# A nanobody against ribosomal protein bL21

The target is large ribosomal subunit protein bL21 from Planctomycetota.

Target sequence: MYAIICDGGRQYKVTEGLLVDIDYRETAETGDSIEFDRVLAIGADTGLKLGHPNVSGAKVTAEVVGLEQGKKVFIQKFSRRKNYDARTGHRQKYTRIVIKSINA

Starting nanobody, numbered sequentially along its chain: QVQLVESGGGLVQAGGSLRLSCAASGSTSIFYSMGWYRQAPGKQREVVATSYILGRTNYADSVKGRFTISRDNDKNTVDLQMNNLKPEDTADYYCRAMELLSSGYAVDYWGQGTQVTVSS

The predicted pose of the binder on its target:
Amino acid sequence: MYAIICDGGRQYKVTEGLLVDIDYRETAETGDSIEFDRVLAIGADTGLKLGHPNVSGAKVTAEVVGLEQGKKVFIQKFSRRKNYDARTGHRQKYTRIVIKSINA
Amino acid sequence: QVQLVESGGGLVQAGGSLRLSCAASGSTSIFYSMGWYRQAPGKQREVVATSYILGRTNYADSVKGRFTISRDNDKNTVDLQMNNLKPEDTADYYCRAMELLSSGYAVDYWGQGTQVTVSS
Repeated sequence: MYAIICDGGRQYKVTEGLLVDIDYRETAETGDSIEFDRVLAIGADTGLKLGHPNVSGAKVTAEVVGLEQGKKVFIQKFSRRKNYDARTGHRQKYTRIVIKSINA
Repeated sequence: QVQLVESGGGLVQAGGSLRLSCAASGSTSIFYSMGWYRQAPGKQREVVATSYILGRTNYADSVKGRFTISRDNDKNTVDLQMNNLKPEDTADYYCRAMELLSSGYAVDYWGQGTQVTVSS
């Protein structure tokens, strides 16, 4: 069984026990429970449920594992006045979660 | 097959101390996290403290300053030193370990629990 969930304008295909990196949540701490009620689809051996836009009554529960940082992203800014050409390193933050349950 | 075995629970007077210990066996992998949860009668299970593989620790607000989690990688154990115990600390205490698999999945392991009772 899998679900398609929506969070922060992104979609994720998830199964129970999967580690997922979602958009950073400043208030999320390790051990916190997160519920996703925006479930776009549920796929099972018995068939596919599609939402319009969400599957009614469906929920996906997850637990926060911690902060995760992705690959360094270099941000380059250019000024019209040619006296600014700097590169800064930046790592995108994510909240890593583990999928605990998929309830249709 | 991983097994977690808790010890150290019991009856203690308010203001007293207990040390819980959890030993993991049956794993050749280092756990991503090891920690303690508790569940009082009629309440939801809550996290008490977690020790992460790189040494970061987290505590529930209700136990900060009173409880200390420590991890021994050589013995594959995690301990919880509980000081200045209060009646509201009365609960079943569960050891939990999380293993991150190369498949991109996580697996939780739970102990059977150990009872802590704090009398006033």

Nothing here rests on measurement; every structure and every effect on binding is predicted.

## 1. Position 105

Y to V at position 105, in the binder's CDR3, appears highly detrimental to predicted binding. The tyrosine hydrogen-bonds to the target's T15 and lies against E16, G17 and L18. The variant cannot be placed reliably on the target, perhaps because valine has neither the hydroxyl nor the reach to serve this stretch. The starting design remains the reference, the best design so far.

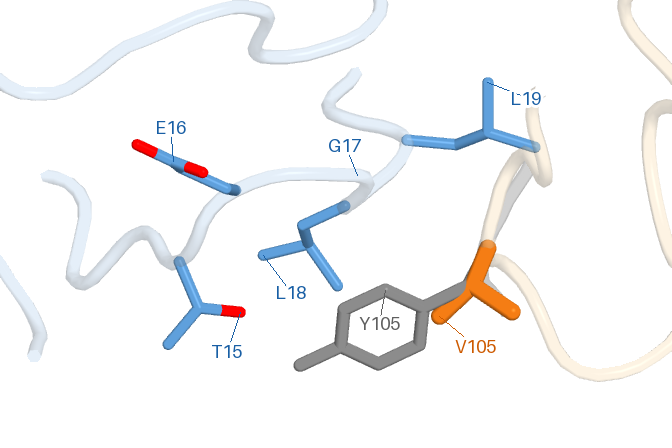
Y to V at position 105 beside target T15 to L19, with the old side chain gray, the new one orange and the target's residues blue. In every panel, a dashed line is a polar contact in that particular model; the text counts only contacts that most of the models share.

## 2. Position 52

Y to D at position 52, in CDR2, may render the binder far less potent than the reference, as modelled. The tyrosine both rests on the target's T30 and hydrogen-bonds to it, whereas the variant has no dependable binding arrangement. Aspartate gives up the ring and brings negative charge toward a loop flanked by the target's E29 and D32, and either could be costly. The tyrosine stays.

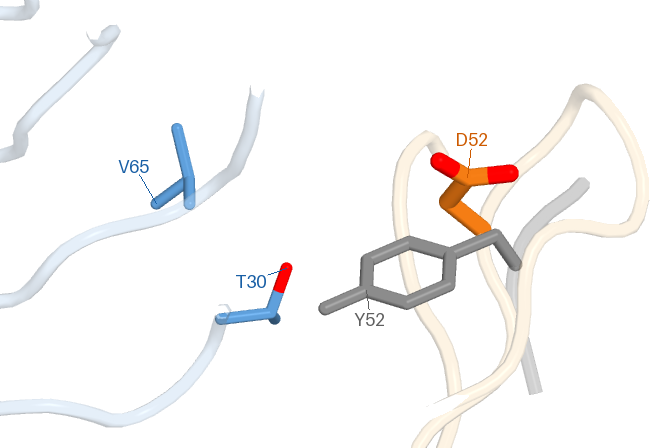
Y to D at position 52, with target T30 and V65.

## 3. Position 105

Under Y to D at position 105, predicted binding is much worse. The model again settles on no convincing complex. Aspartate can accept hydrogen bonds, but it is a poor cover for the target's G17 and L18, and its charge may clash with that of the neighboring E16. The reference is unchanged.

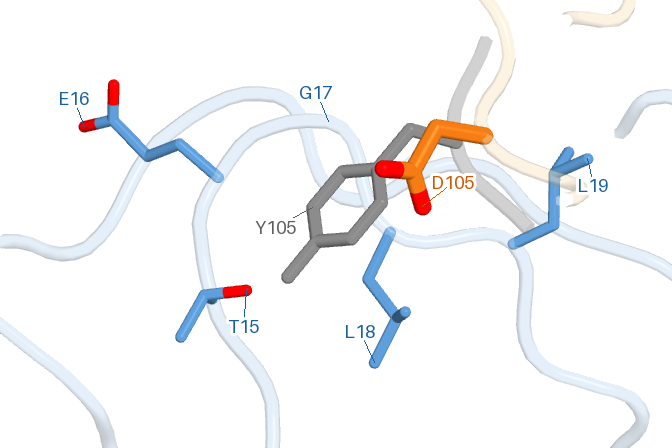
Y to D at position 105, laid onto the earlier design's pose, with target T15 to L19.

## 4. Position 58

N to R at position 58, in CDR2, is predicted to enhance affinity. The asparagine only grazes the target's T30. Arginine hydrogen-bonds to the backbone of T30, lies against G31 and forms a salt bridge with D32. Elsewhere, the binder's R56 comes to rest on target E29, and its M98 on target V98. A long, positively charged hydrogen-bond donor seems well matched to this acidic region. The variant becomes the reference.

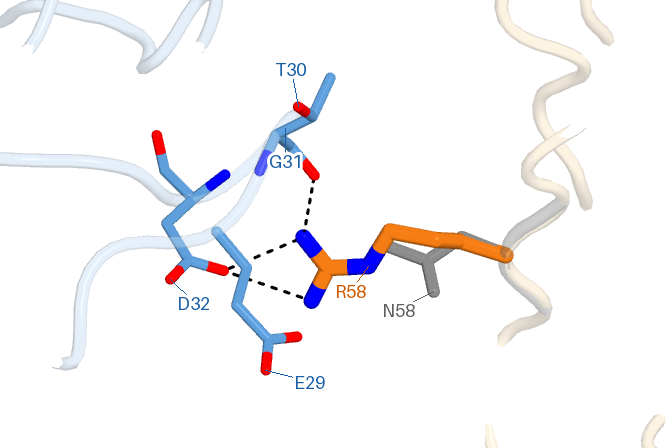
N to R at position 58, with the old binder laid onto the new pose beside target E29 to D32.

## 5. Position 100

The variant with L to Y at position 100, in CDR3, is predicted to be a much weaker binder than the reference. The leucine makes a nonpolar contact with the target's L19, while the tyrosine variant yields no trustworthy pose. A rigid ring with a polar tip may fit this spot poorly, though there are no new contacts to confirm it. Leucine is retained.

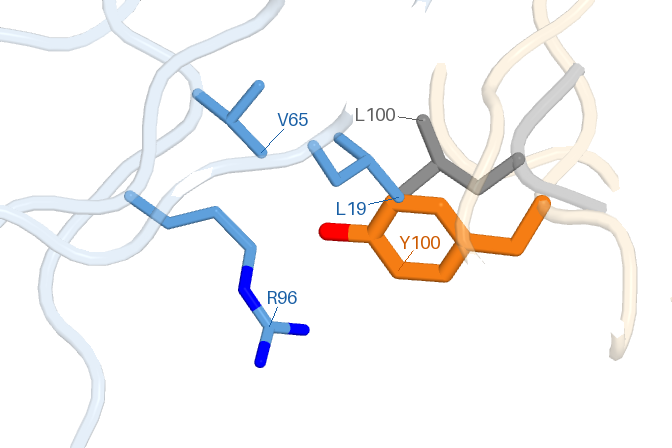
L to Y at position 100, with target L19, V65 and R96.

## 6. Positions 96 and 100

R to G at position 96, together with L to K at position 100, gives a large predicted loss in affinity. In the reference, the binder's R96 lies near the like-charged K100 of the target, and its L100 touches target L19. Removing that possible repulsion does not rescue the variant, whose placement is uncertain. The damage cannot be divided between the two CDR3 substitutions, and neither is kept.

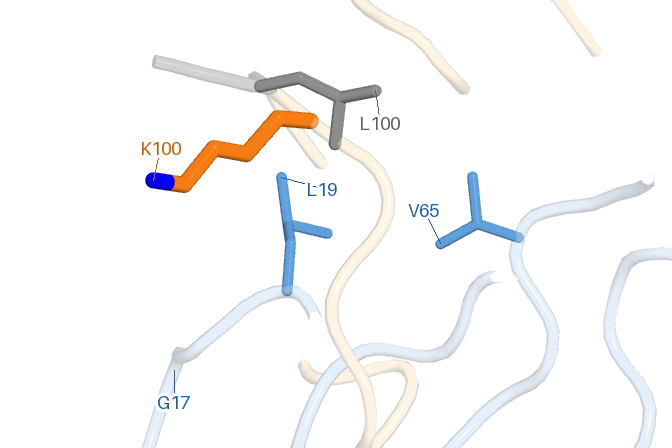
L to K at position 100, laid onto the earlier design's pose, with target G17, L19 and V65.

## 7. Position 32

Y to H at position 32, in CDR1, appears beneficial to predicted binding. In the reference, the tyrosine touches the target's T30 and V65 and hydrogen-bonds to the V65 backbone. Histidine preserves both interactions with V65 but no longer reaches T30. The smaller ring may sit more comfortably, but the contacts alone do not explain the gain. This variant is the new reference.

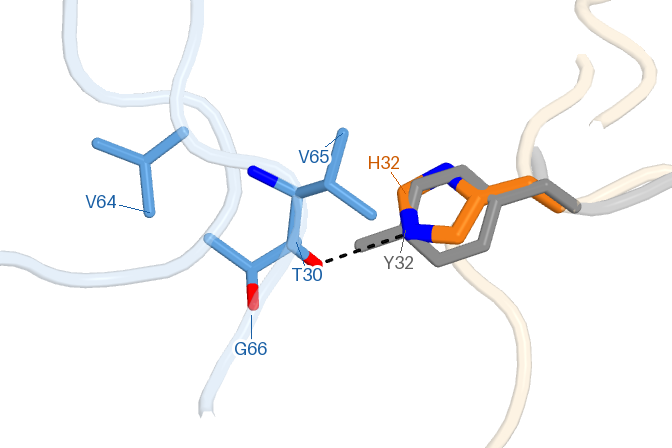
Y to H at position 32, with target T30, V64, V65 and G66.

## 8. Position 104

G to S at position 104, in CDR3, is expected to render the binder less potent. Both residues make a backbone-to-backbone hydrogen bond with the target's L19, so the serine side chain adds no contact. Meanwhile, the binder's A106 loses touch with target V98. Glycine may permit a loop shape or a close approach that even a small side chain disturbs, and it stays in place.

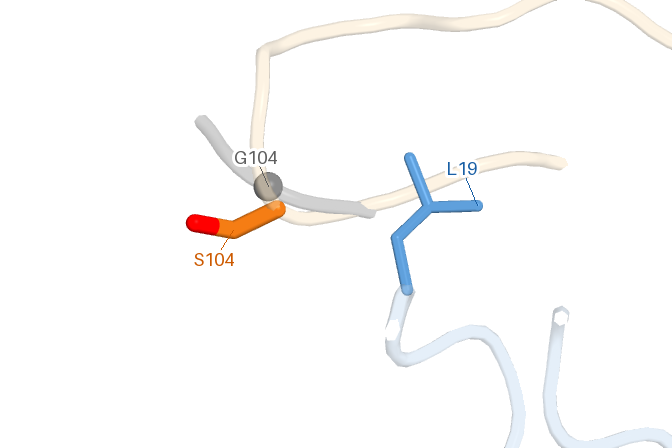
G to S at position 104, with target L19.

## 9. Positions 58 and 100

Under R to I at position 58 and L to F at position 100, computed binding is worse. Isoleucine merely brushes the target's T30 and G31, giving up the arginine's hydrogen bond to the T30 backbone and its salt bridge with D32. Phenylalanine touches target L19 and V65, just as the leucine does in this reference, and the binder's Y52 gains a hydrogen bond to target E63. The lost polar contacts are a plausible cause, but the phenylalanine may also contribute. Both substitutions are dropped.

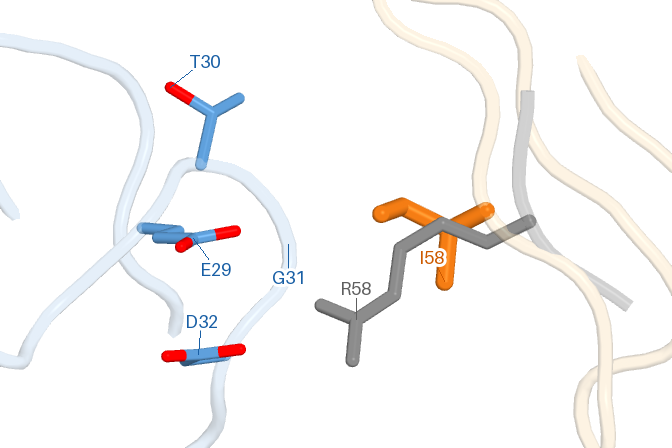
R to I at position 58, with target E29 to D32.

## 10. Position 98

M to Q at position 98, in CDR3, is predicted to lower affinity. Here both side chains make only glancing contact with the target's E63, V65, V98 and K100. The visible changes lie elsewhere: the binder's R96 loses its salt bridge with E63, while its Y52 gains a hydrogen bond to E63 and its R56 settles on target T30. A polar amide may suit the space beside two valines less well than methionine, and may unsettle the nearby charge pair. Methionine stays.

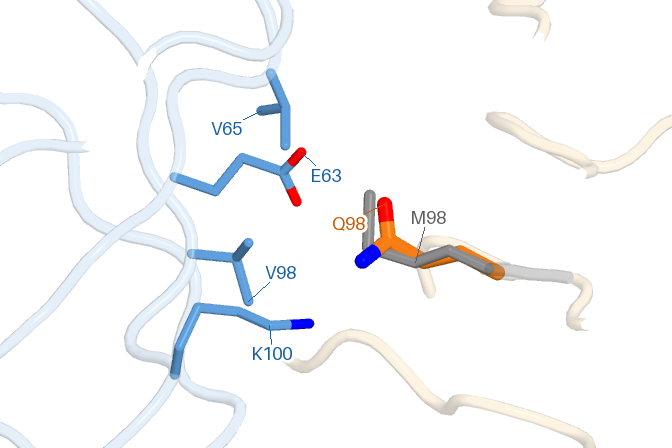
M to Q at position 98, with target E63, V65, V98 and K100.

## 11. Position 105

Set against the reference, the variant with Y to S at position 105 is a weaker binder in the model. Serine only skims the target's G17 and L19, and the tyrosine's hydrogen bond to T15 and its packing on G17 and L18 are gone. A hydroxyl is apparently not enough without the ring that carries it outward and covers the surface beneath. The reference holds.

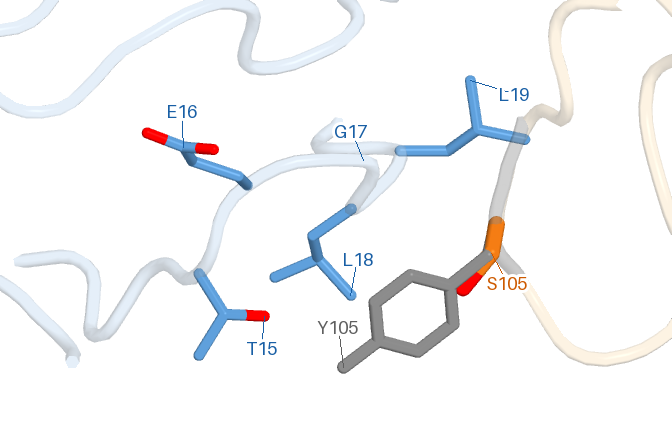
Y to S at position 105, with target T15 to L19.

## 12. Positions 53 and 56

I to R at position 53, with R to K at position 56, brings a predicted gain in affinity. Both lie in CDR2, but neither residue at 53 makes lasting contact with the target. At 56, lysine keeps the salt bridge with target E29 and exchanges the arginine's packing on E29 for a hydrogen bond to the T30 backbone. The binder's H32 loses its hydrogen bond to the backbone of target V65.

The new bond may help, as may extra positive charge near an acidic loop, but neither substitution can take the credit alone. Both pass into the new reference.

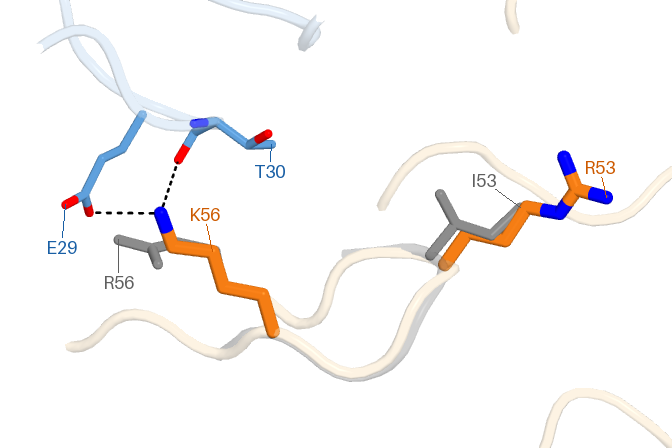
R to K at position 56 and I to R at position 53, with target E29 and T30.

## 13. Position 106

A to W at position 106, in CDR3, appears strongly detrimental to predicted binding. Tryptophan keeps the alanine's backbone hydrogen bond with the target's G17 and its contact with V98. It also presses on G17 and K100 and hydrogen-bonds to the I99 backbone, while the binder's M98 loses contact with target V98. The added contacts would not suggest so large a loss; the bulky ring may crowd a site better suited to a methyl group. Alanine is retained.

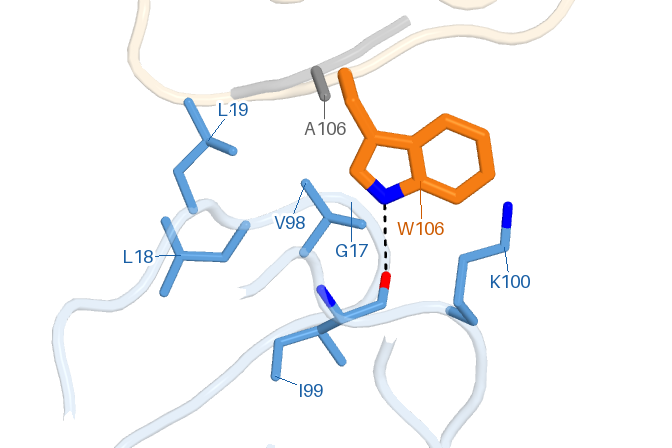
A to W at position 106, with target G17 to L19 and V98 to K100.

## 14. Position 104

G to P at position 104 may render the binder far less potent, according to the prediction. The backbone hydrogen bond with the target's L19 survives, proline adds contact with L18, and the binder's A106 now touches L19. However, the adjacent Y105 loses its hydrogen bond to target T15. As with serine, a neighbor suffers, suggesting that the loop relies on glycine's conformational freedom. The substitution is set aside.

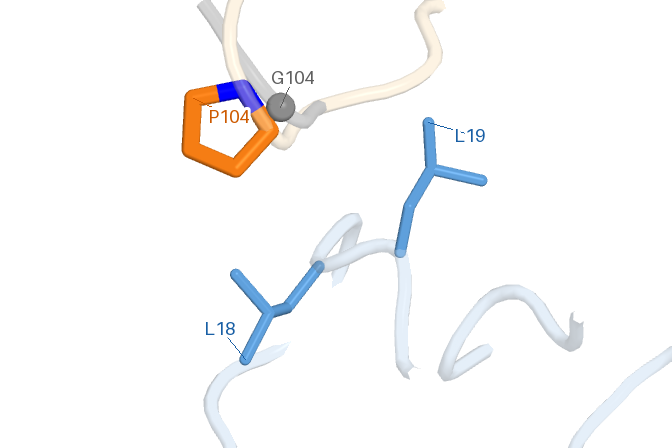
G to P at position 104, with target L18 and L19.

## 15. Positions 58 and 104

Under R to Y at position 58 and G to I at position 104, modelled binding is much worse. In the reference, the arginine hydrogen-bonds to the backbones of target T30 and G31, rests on G31 and pairs with D32, while the glycine bonds to the backbone of target L19. No reliable pose emerges for the variant. Tyrosine cannot form the salt bridge, and isoleucine adds bulk where even serine is unfavorable, so either could be responsible. Neither is carried forward.

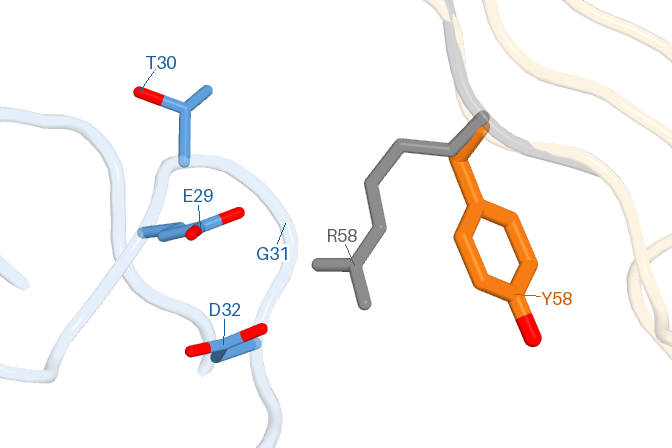
R to Y at position 58, laid onto the earlier design's pose, with target E29 to D32.

## 16. Positions 98 and 105

The variant with M to E at position 98 and Y to L at position 105 is predicted to have lower affinity. Glutamate trades the methionine's contact with target V98 for a salt bridge with target K100, but sits close to the like-charged E63. Leucine keeps contact with target L18 while losing G17 and the hydrogen bond to T15.

Two existing salt bridges also disappear, from binder R96 to target E63 and from binder D108 to target K100. New contacts from the binder's Y52, K56 and L100, to target E63, T30 and V65 respectively, do not compensate. Glutamate may compete with the established charge pairs, although its effect cannot be separated from the leucine's. The reference stands.

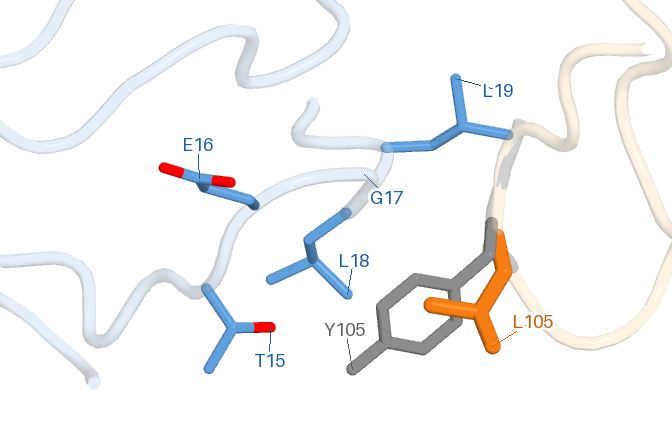
Y to L at position 105, with target T15 to L19.

## 17. Position 100

With L to K at position 100 alone, the variant is a weaker predicted binder than the reference. Lysine still lies against the target's L19, but it brings positive charge near the target's own R96. The binder's A106 gains contact with L19, while its Y52 loses target G31 and its M98 loses target V98. Charge repulsion at a nonpolar contact is a likely reason, and leucine stays.

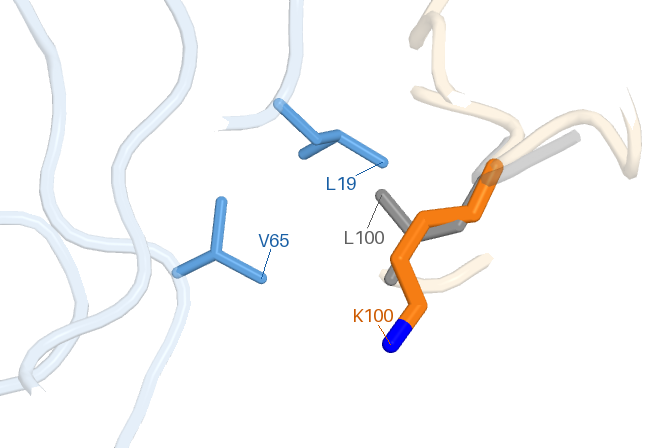
L to K at position 100, with target L19 and V65.

## The resulting design

The best design is the reference from step 12. It carries Y to H at position 32, I to R at 53, R to K at 56 and N to R at 58. It is predicted to bind far better than the starting nanobody, and its interface is modelled with confidence.

Final sequence: QVQLVESGGGLVQAGGSLRLSCAASGSTSIFHSMGWYRQAPGKQREVVATSYRLGKTRYADSVKGRFTISRDNDKNTVDLQMNNLKPEDTADYYCRAMELLSSGYAVDYWGQGTQVTVSS

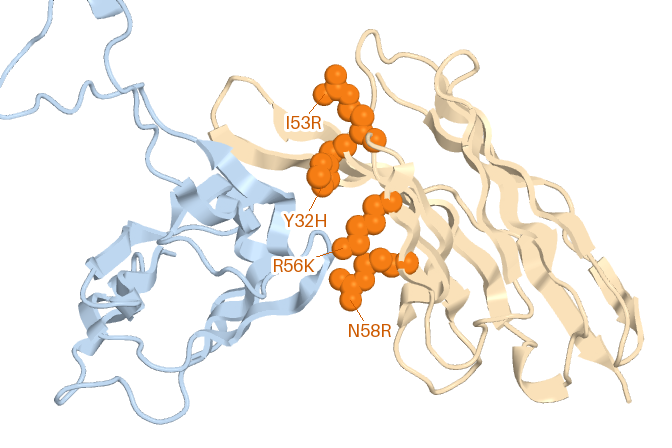
The whole final complex, with the target pale blue, the binder pale orange and the side chains that differ from the start as orange spheres.

## What this target asks of a binder

Along the target's acidic stretch from E29 to D32, the predictions favor long, positively charged hydrogen-bond donors in CDR2. The binder's R58 pairs with D32 and its K56 with E29, both also bonding to the target's backbone, while Y52 covers T30 and G31. The role of R53, which has no steady contact, remains uncertain. In CDR1, histidine is preferred to tyrosine at position 32, against target V65.

Along the target's T15 to L19, the predictions favor the original CDR3. Glycine at 104 and a small alanine at 106 make backbone hydrogen bonds, and the tyrosine between them offers both a broad ring and a hydroxyl that reaches T15. Nonpolar L100 and M98 meet target L19 and V98, and the binder's R96 and D108 pair with target E63 and K100.

The predictions argue against replacing glycine at 104, adding bulk at 106, shortening the side chain at 105, or placing aspartate at 52, glutamine at 98, or tyrosine or lysine at 100. They favor preserving these snug contacts over adding new ones at their neighbors' expense.